Biochemist: The surface our minibinder covers on tail tubular protein A is mostly helical, with aliphatic and aromatic side chains alongside charged residues and loops.

The target: MDLLKAVNLILPALGEHPVTRVDRKHPTLAVIMPVIENKVDTALMRGWWFNEFRTTLYPDSEQGIFVPTDTLAFIPDAEYRGNLRGNRLFNQETMDFMWPSPVSGVIQQRLDFEELPNSVATYVFYDALVQVYLIDIGLENVVSEWKQLAKEGEFLATNEHLRNKRHTTKKSSRYARLRGAMRG

The starting binder: QRDFDDLSDDQYFFFRTARPLLRFAADNGDRDLLRYFFRLARDFGMDPETFERLFEEFLEEQQ

Predicted starting complex, target first:
């Protein structure tokens, strides 16, 4: 979803005129943009087919493990006994930031609003619109319809997520069975 | 007969977001807000006549 178009739907709801660009110096955009960004991050923390992957992180020359700058979270496999502190992986076994070997786990990528699939973007958009409108205006009748639209977007996003997980699993299983049959 | 299936994503987002505000504006006689959203429809690729028809259908459904 285009961010400028999204902002230009929110601004009229607050009694503001549309803008030609997203500029944080604009007083109302200074309120809207952090809400959108927070709702994007909150939605992404659930882990979706498009932002959550298995990966291996490698120690640097000083044996520290740092996550990429676009990391929302990294959850090492339980055997490593680690947790992320800021952008650096803490070793709970040694009680320091030193790692003798690579660490495997699940990483969640941070994405911008424009990079979201439409279903997730719809969910985020209405969730943000509700929050901004309640802070400034708070008319329950208007907000209830947008809350319902957020729930519809979330439902569609969840269905798309499950479909993508099933489709990936199905492909892998078919390929493995086909390769096995070709040997026999 | 509804035209939702013929709307682009932008047109759909515009209409679904705007209609609760337009209903509120109509109920309170806020002509400036109504006029504003009818002008804004073009920025989302929706002609004002299509927007007006969809909005009138929405109001009829609410009775």
């Amino acid at each position: 979803m285009d961010l400028l178009k999204a902002v230009n739907l929110i601004l009229p709801a607050l009694g503001e005129h549309p803008v030609t660009r997203v500029d944080r110096k604009h007083p109302t955009l200074a309120v809207i943009m952090p809400v959108i960004e927070n709702k994007v991050d909150t939605a992404l923390m659930r882990g979706w087919w498009f932002n959550e992957f298995r990966t291996t992180l490698y120690p640097d020359s000083e044996q520290g493990i740092f996550v990429p700058t676009d990391t929302l979270a990294f959850i090492p496999d339980a055997e490593y006994r680690g947790n992320l502190r800021g952008n650096r992986l803490f070793n709970q076994e040694t009680m320091d930031f030193m790692w003798p070997s690579p660490v495997s786990g699940v990483i969640q990528q941070r994405l911008d609003f424009e990079e979201l699939p439409n279903s997730v973007a719809t969910y985020v958009f209405y969730d943000a619109l509700v929050q901004v409108y309640l802070i400034d205006i708070g008319l329950e009748n208007v907000v209830s319809e947008w809350k319902q639209l957020a729930k519809e977007g979330e439902f569609l996003a969840t269905n798309e997520h499950l479909r993508n997980k099933r489709h990936t699993t199905k492909k892998s299983s078919r390929y493995a069975r086909l390769r096995g049959a070709m040997r026999g | 007969q509804r035209d939702f299936d013929d709307l682009s994503d932008d047109q759909y987002f515009f209409f679904r977001t705007a209609r609760p505000l337009l209903r509120f504006a109509a109920d309170n006689g806020d002509r400036d807000l109504l006029r504003y959203f009818f002008r804004l429809a073009r920025d989302f690729g929706m002609d004002p006549e299509t927007f007006e028809r969809l909005f009138e259908e929405f109001l009829e459904e609410q009775q």

Structural biologist: All the structures and outcomes here are computed predictions, untested at the bench.

Biochemist: Binder Asp10 forms a salt bridge with target Lys5, Leu21 touches target Ala13 and Trp146, and Phe44 meets target Lys5 and Leu9. Say we engineer in Asp10→Gln, Leu21→Ala and Phe44→Trp. Gain, loss, or no real change?

Structural biologist: A large predicted loss, with no reliable placement of the binder. Lost charge, a cavity or added bulk could each be responsible.

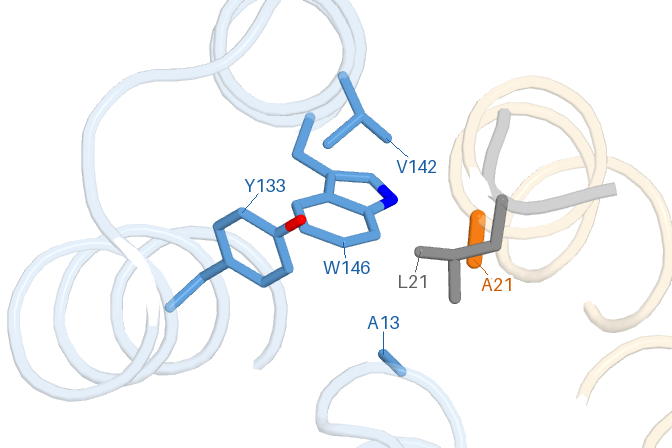
Leu21→Ala near target Ala13 and Trp146, with the old side chain gray, the new one orange and target residues blue. Only one of the repeated predictions is pictured each time, with dashes for its possible hydrogen bonds; the discussion ignores those that don't recur across predictions.

Biochemist: Binder Thr17 nestles against target Leu9, Phe125 and Tyr126, hydrogen-bonding to Tyr126 and, via backbone, Trp146. How does affinity change with Thr17→Leu?

Structural biologist: Predicted affinity falls sharply, and no dependable pose emerges. Leucine lacks the hydroxyl and probably crowds this pocket.

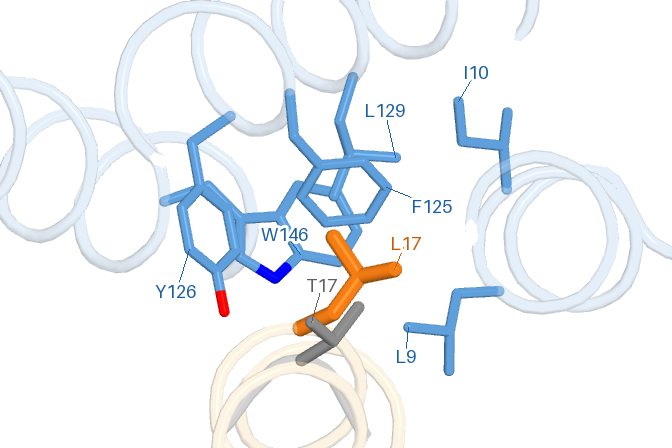
Thr17→Leu overlaid on the earlier pose, among target Leu9, Phe125, Tyr126 and Trp146.

Biochemist: Binder Leu21 contacts target Ala13 and Trp146, while Tyr36 rests on target Pro12 and Pro18. Does Leu21→Gly with Tyr36→Ser outperform the running best?

Structural biologist: No, it is predicted to underperform, and its placement is uncertain. Both swaps remove packing surface, and glycine may loosen the first helix.

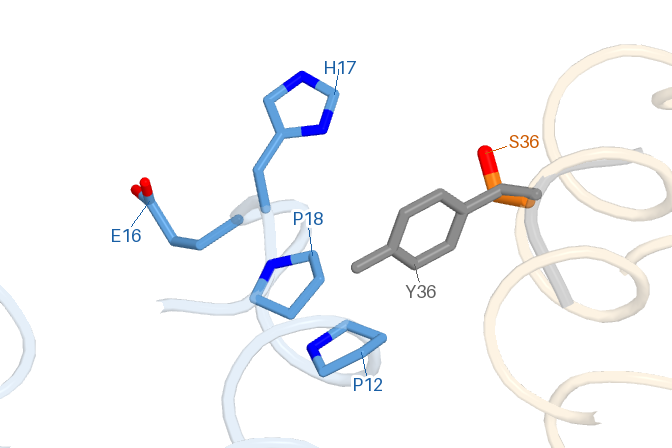
Tyr36→Ser overlaid on the earlier pose, beside target Pro12 and Pro18.

Biochemist: Binder Thr17 bonds to target Tyr126, and Leu33 just grazes target Pro12. Should I expect Thr17→Ala with Leu33→Ala to boost binding?

Structural biologist: No, expect a steep decline, without a trustworthy pose. Losing threonine's hydroxyl is a plausible cause, though the other swap may contribute.

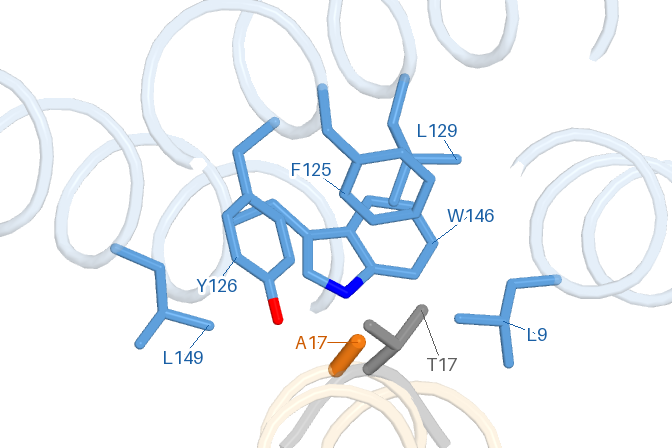
Thr17→Ala overlaid on the earlier pose, near target Leu9, Tyr126 and Trp146.

Biochemist: Binder Phe37 leans on target Pro12, and Phe58 has no lasting contact. Which way does binding move with Phe37→Tyr and Phe58→Tyr?

Structural biologist: Upward in the predictions, making this the running best. Tyr37 keeps target Pro12, Tyr58 on the third helix hydrogen-bonds to target Glu145, and binder Pro20 gains target Trp146. The hydroxyls probably add polar contact while preserving ring packing, but I can't credit either alone.

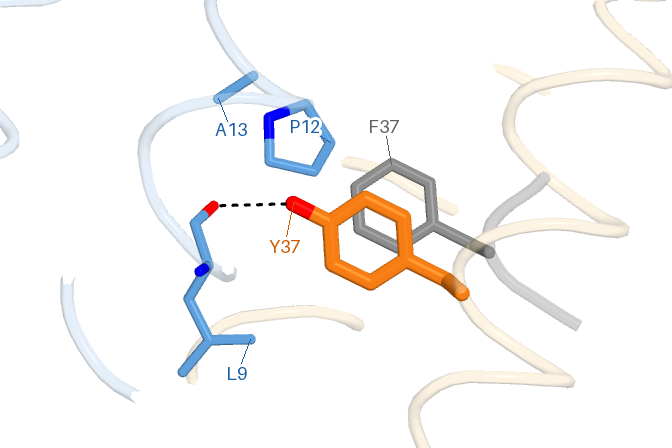
Phe37→Tyr beside target Leu9, Pro12 and Ala13.

Biochemist: Binder Phe24 now touches target Val142. I claim Phe24→Tyr binds better than the running best. Agree or disagree?

Structural biologist: Disagree; it's modelled as about equal, so phenylalanine stays. Tyrosine lies against target Leu139 instead, apparently trading one hydrophobic contact for another.

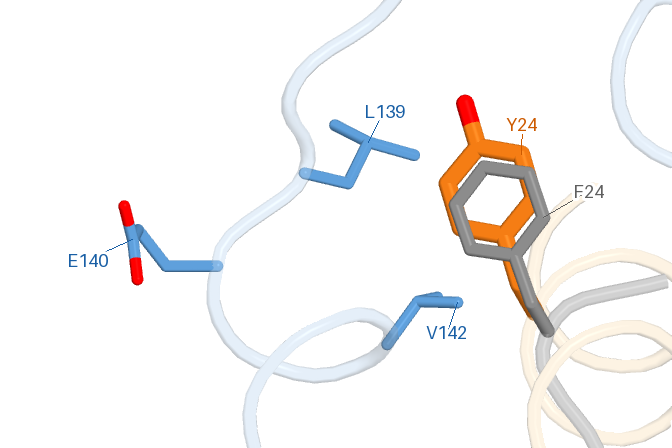
Phe24→Tyr near target Leu139, Glu140 and Val142.

Biochemist: Binder Asn28 has no regular target partner, and Tyr36 covers target Pro12 and Pro18. Say we introduce Asn28→Arg and Tyr36→Asp. Gain, loss, or neither?

Structural biologist: A predicted gain, and both carry forward. Asp36 keeps both prolines and hydrogen-bonds to target His17, which may suit a short acceptor. Binder Arg16 pairs with target Glu145, and Leu40 reaches target Asn8 and Pro18. Arg28 finds no steady partner, though it could help indirectly.

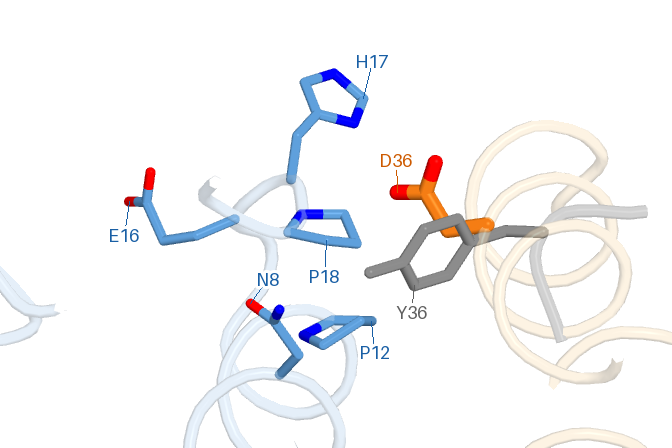
Tyr36→Asp beside target Pro12, His17 and Pro18.

Biochemist: Binder Arg16 and Tyr58 both bond to target Glu145, Arg16 also touches target Leu149, and Phe24 meets target Leu139 and Val142. Describe the affinity change from Arg16→Glu, Phe24→Gln and Tyr58→Phe.

Structural biologist: Predicted affinity holds steady, so the running best stands. Target Glu145 loses both bonds, plus its bridge to binder Arg19. However, Gln24 hydrogen-bonds to target Tyr133 and Glu140, and binder Arg28 pairs with that Glu140, plausibly compensating.

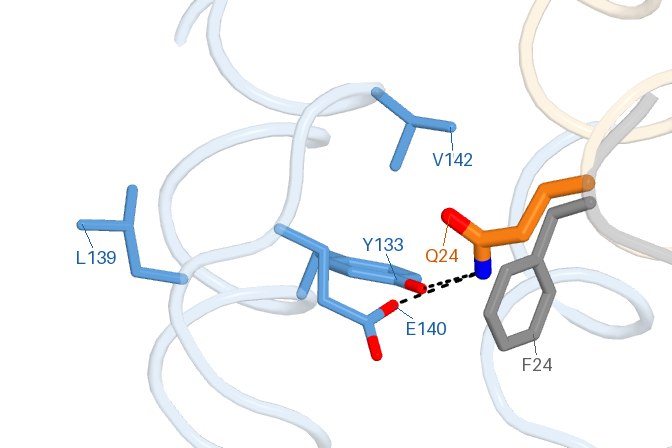
Phe24→Gln among target Tyr133, Glu140 and Val142.

Biochemist: Binder Asp36 engages target Pro12, His17 and Pro18, while Leu40 touches target Asn8 and Pro18. Does Asp36→Met with Leu40→Tyr outperform the running best?

Structural biologist: No, it underperforms in the predictions. Met36 keeps only target Pro12, and Tyr40 covers both prolines but leaves target Asn8. The missing histidine bond or the bulkier ring may be the cost.

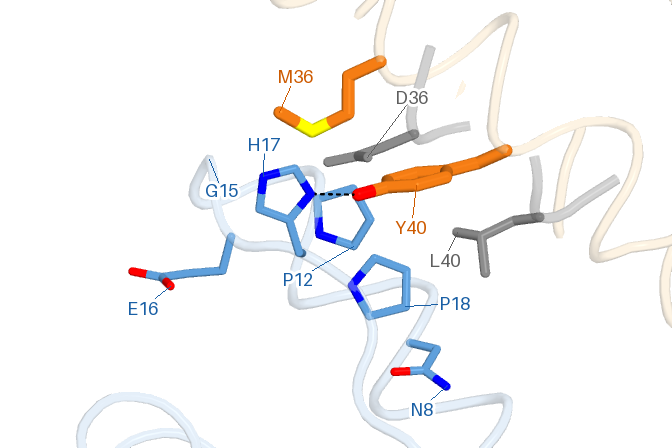
Leu40→Tyr and Asp36→Met near target Asn8, Pro12, His17 and Pro18.

Biochemist: Binder Phe13 contacts target Met1, Leu9, Phe125 and Tyr126, Thr17 bonds to target Tyr126 and Trp146, and Pro20 meets target Glu145 and Trp146. Should I expect a boost from Phe13→Arg, Thr17→Trp and Pro20→Met?

Structural biologist: No, expect a large decline, with no credible docking arrangement. Charge and bulk probably fit this hydrophobic patch poorly.

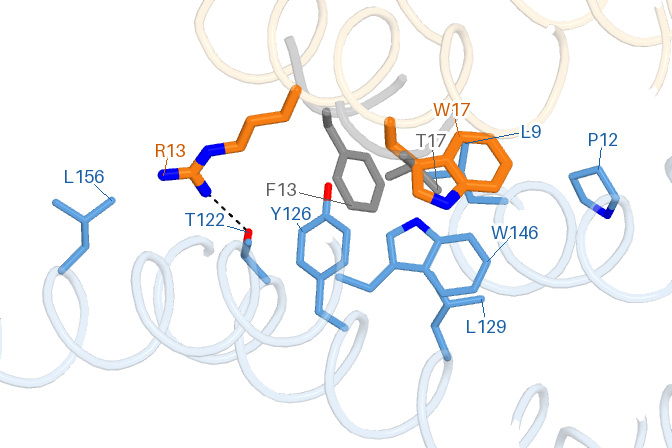
Thr17→Trp and Phe13→Arg among target Leu9, Tyr126 and Trp146.

Biochemist: Binder Asp10 still pairs with target Lys5. In which direction does Asp10→Glu move binding?

Structural biologist: Upward: predicted binding improves, and we keep it. The same salt bridge forms, so the contacts don't explain the gain, though glutamate's longer reach might ease the geometry.

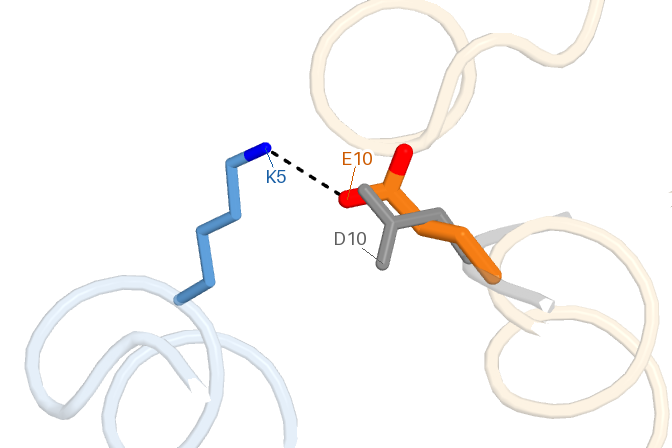
Asp10→Glu beside target Lys5.

Biochemist: Binder Glu10 holds that bridge, and Pro20 touches target Val142 and Glu145. My claim is that Glu10→Pro with Pro20→Tyr binds better. Agree?

Structural biologist: Disagree; computed binding is about equal, and neither is kept. The bridge disappears, while Tyr20 adds target Asn141 and binder Leu7 reaches target Thr122, Leu149 and Glu152. Extra packing may offset lost charge pairing.

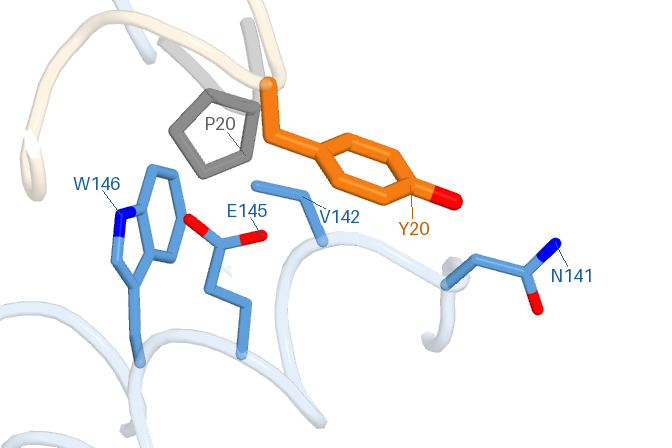
Pro20→Tyr near target Asn141, Val142 and Glu145.

Biochemist: Binder Leu21 touches target Ala13, Val142 and Trp146, Phe24 currently lacks a stable contact, and Leu40 meets target Asn8 and Pro18. Say we make Leu21→Met, Phe24→Leu and Leu40→Val. Gain, loss, or no change?

Structural biologist: A modelled gain, and all three join the running best. Met21 retains target Ala13 and Trp146, Leu24 reaches target Leu139, and Val40 adds target Leu9. Binder Arg16 switches from target Glu145 to Glu152. Together, the reshaped hydrophobic side chains seem to fit better.

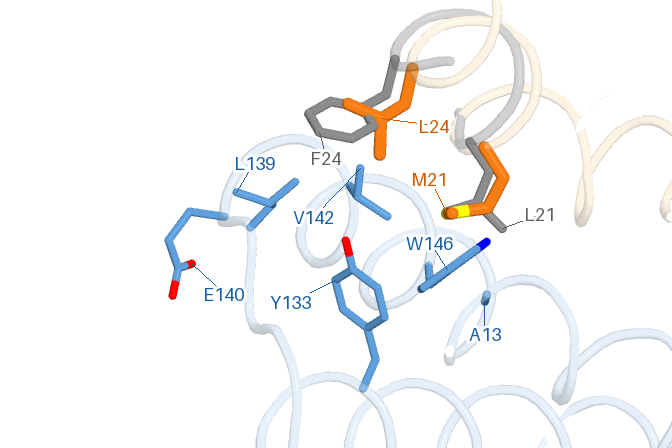
Leu21→Met and Phe24→Leu near target Ala13, Leu139 and Trp146.

Biochemist: Binder Arg16 engages target Leu149 and Glu152, Thr17 bonds to target Tyr126, and Asp36 to target His17. What happens to affinity with Arg16→Asn, Thr17→Ala and Asp36→Asn?

Structural biologist: Predicted affinity falls. Asn16 loses the salt bridge, and Asn36 keeps only target Pro12. Ala17 preserves the packing and has backbone hydrogen bonds, but no hydroxyl. The lost polar contacts probably add up.

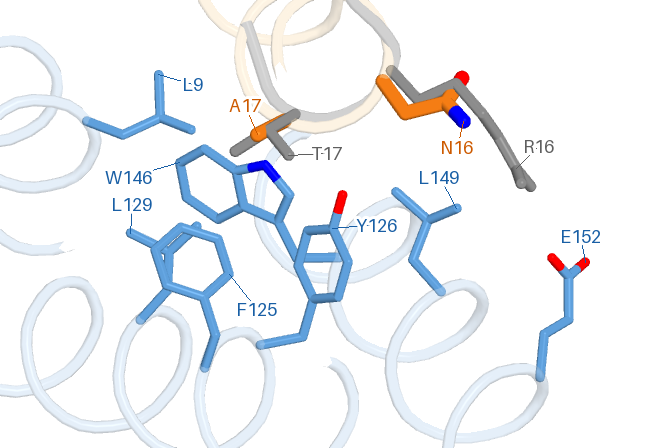
Thr17→Ala and Arg16→Asn near target Tyr126, Leu149 and Glu152.

Biochemist: Binder Tyr12 makes no consistent target contact. Does Tyr12→Lys outperform the running best?

Structural biologist: Yes, it is predicted to, and it carries forward. Lysine makes no consistent contact either, so the interface offers no direct explanation.

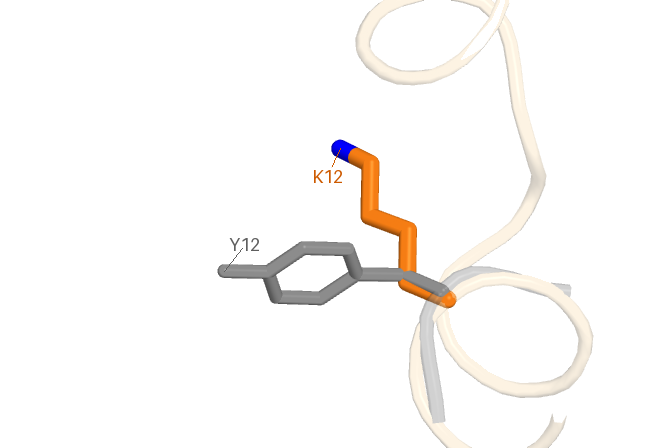
Tyr12→Lys, with no target residue close enough to draw.

Biochemist: Binder Arg19 forms a salt bridge with target Glu145. Should I expect Arg19→Asn to boost binding?

Structural biologist: No, expect a decline. Short, neutral asparagine loses that contact, which likely outweighs new packing by binder Met21 and Tyr37. Arginine stays.

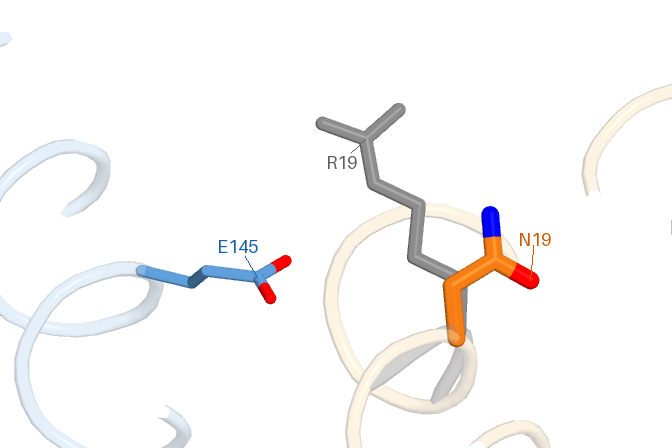
Arg19→Asn beside target Glu145.

Biochemist: Which design comes out best overall?

Structural biologist: The one carrying Asp10→Glu, Tyr12→Lys, Leu21→Met, Phe24→Leu, Asn28→Arg, Tyr36→Asp, Phe37→Tyr, Leu40→Val and Phe58→Tyr. It is predicted to bind far better than the start, with a confidently modelled interface.

Its sequence: QRDFDDLSDEQKFFFRTARPMLRLAADRGDRDLLRDYFRVARDFGMDPETFERLFEEYLEEQQ

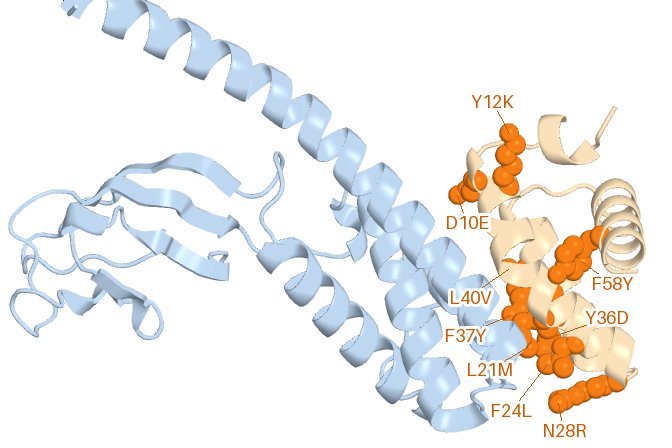
The whole final complex, with the target pale blue, the binder pale orange and side chains that differ from the start as orange spheres.

Biochemist: So what does this target want from a binder?

Structural biologist: The predictions favor a first helix that lays Phe13 and the small, hydrogen-bonding Thr17 against target Leu9, Phe125 and Tyr126. Nonpolar Pro20, Met21 and Leu24 extend that face toward target Trp146 and Leu139. On the binder's second helix, they favor Asp36 bonding to target His17, Tyr37 bonding to the backbone of target Leu9 and Ala13, and a compact Val40, though each arrives alongside other swaps.

Around that core, they favor complementary charges: binder Glu10 for target Lys5, Arg16 for target Glu152, and Arg19 and Arg23 for target Glu145, which also accepts a hydrogen bond from binder Tyr58. Binder position 24 appears tolerant. The predictions argue against replacing Thr17 or removing Arg19's bridge and, less certainly because the swaps come in groups, against shrinking position 21, charging position 13 or giving up the bond to target His17.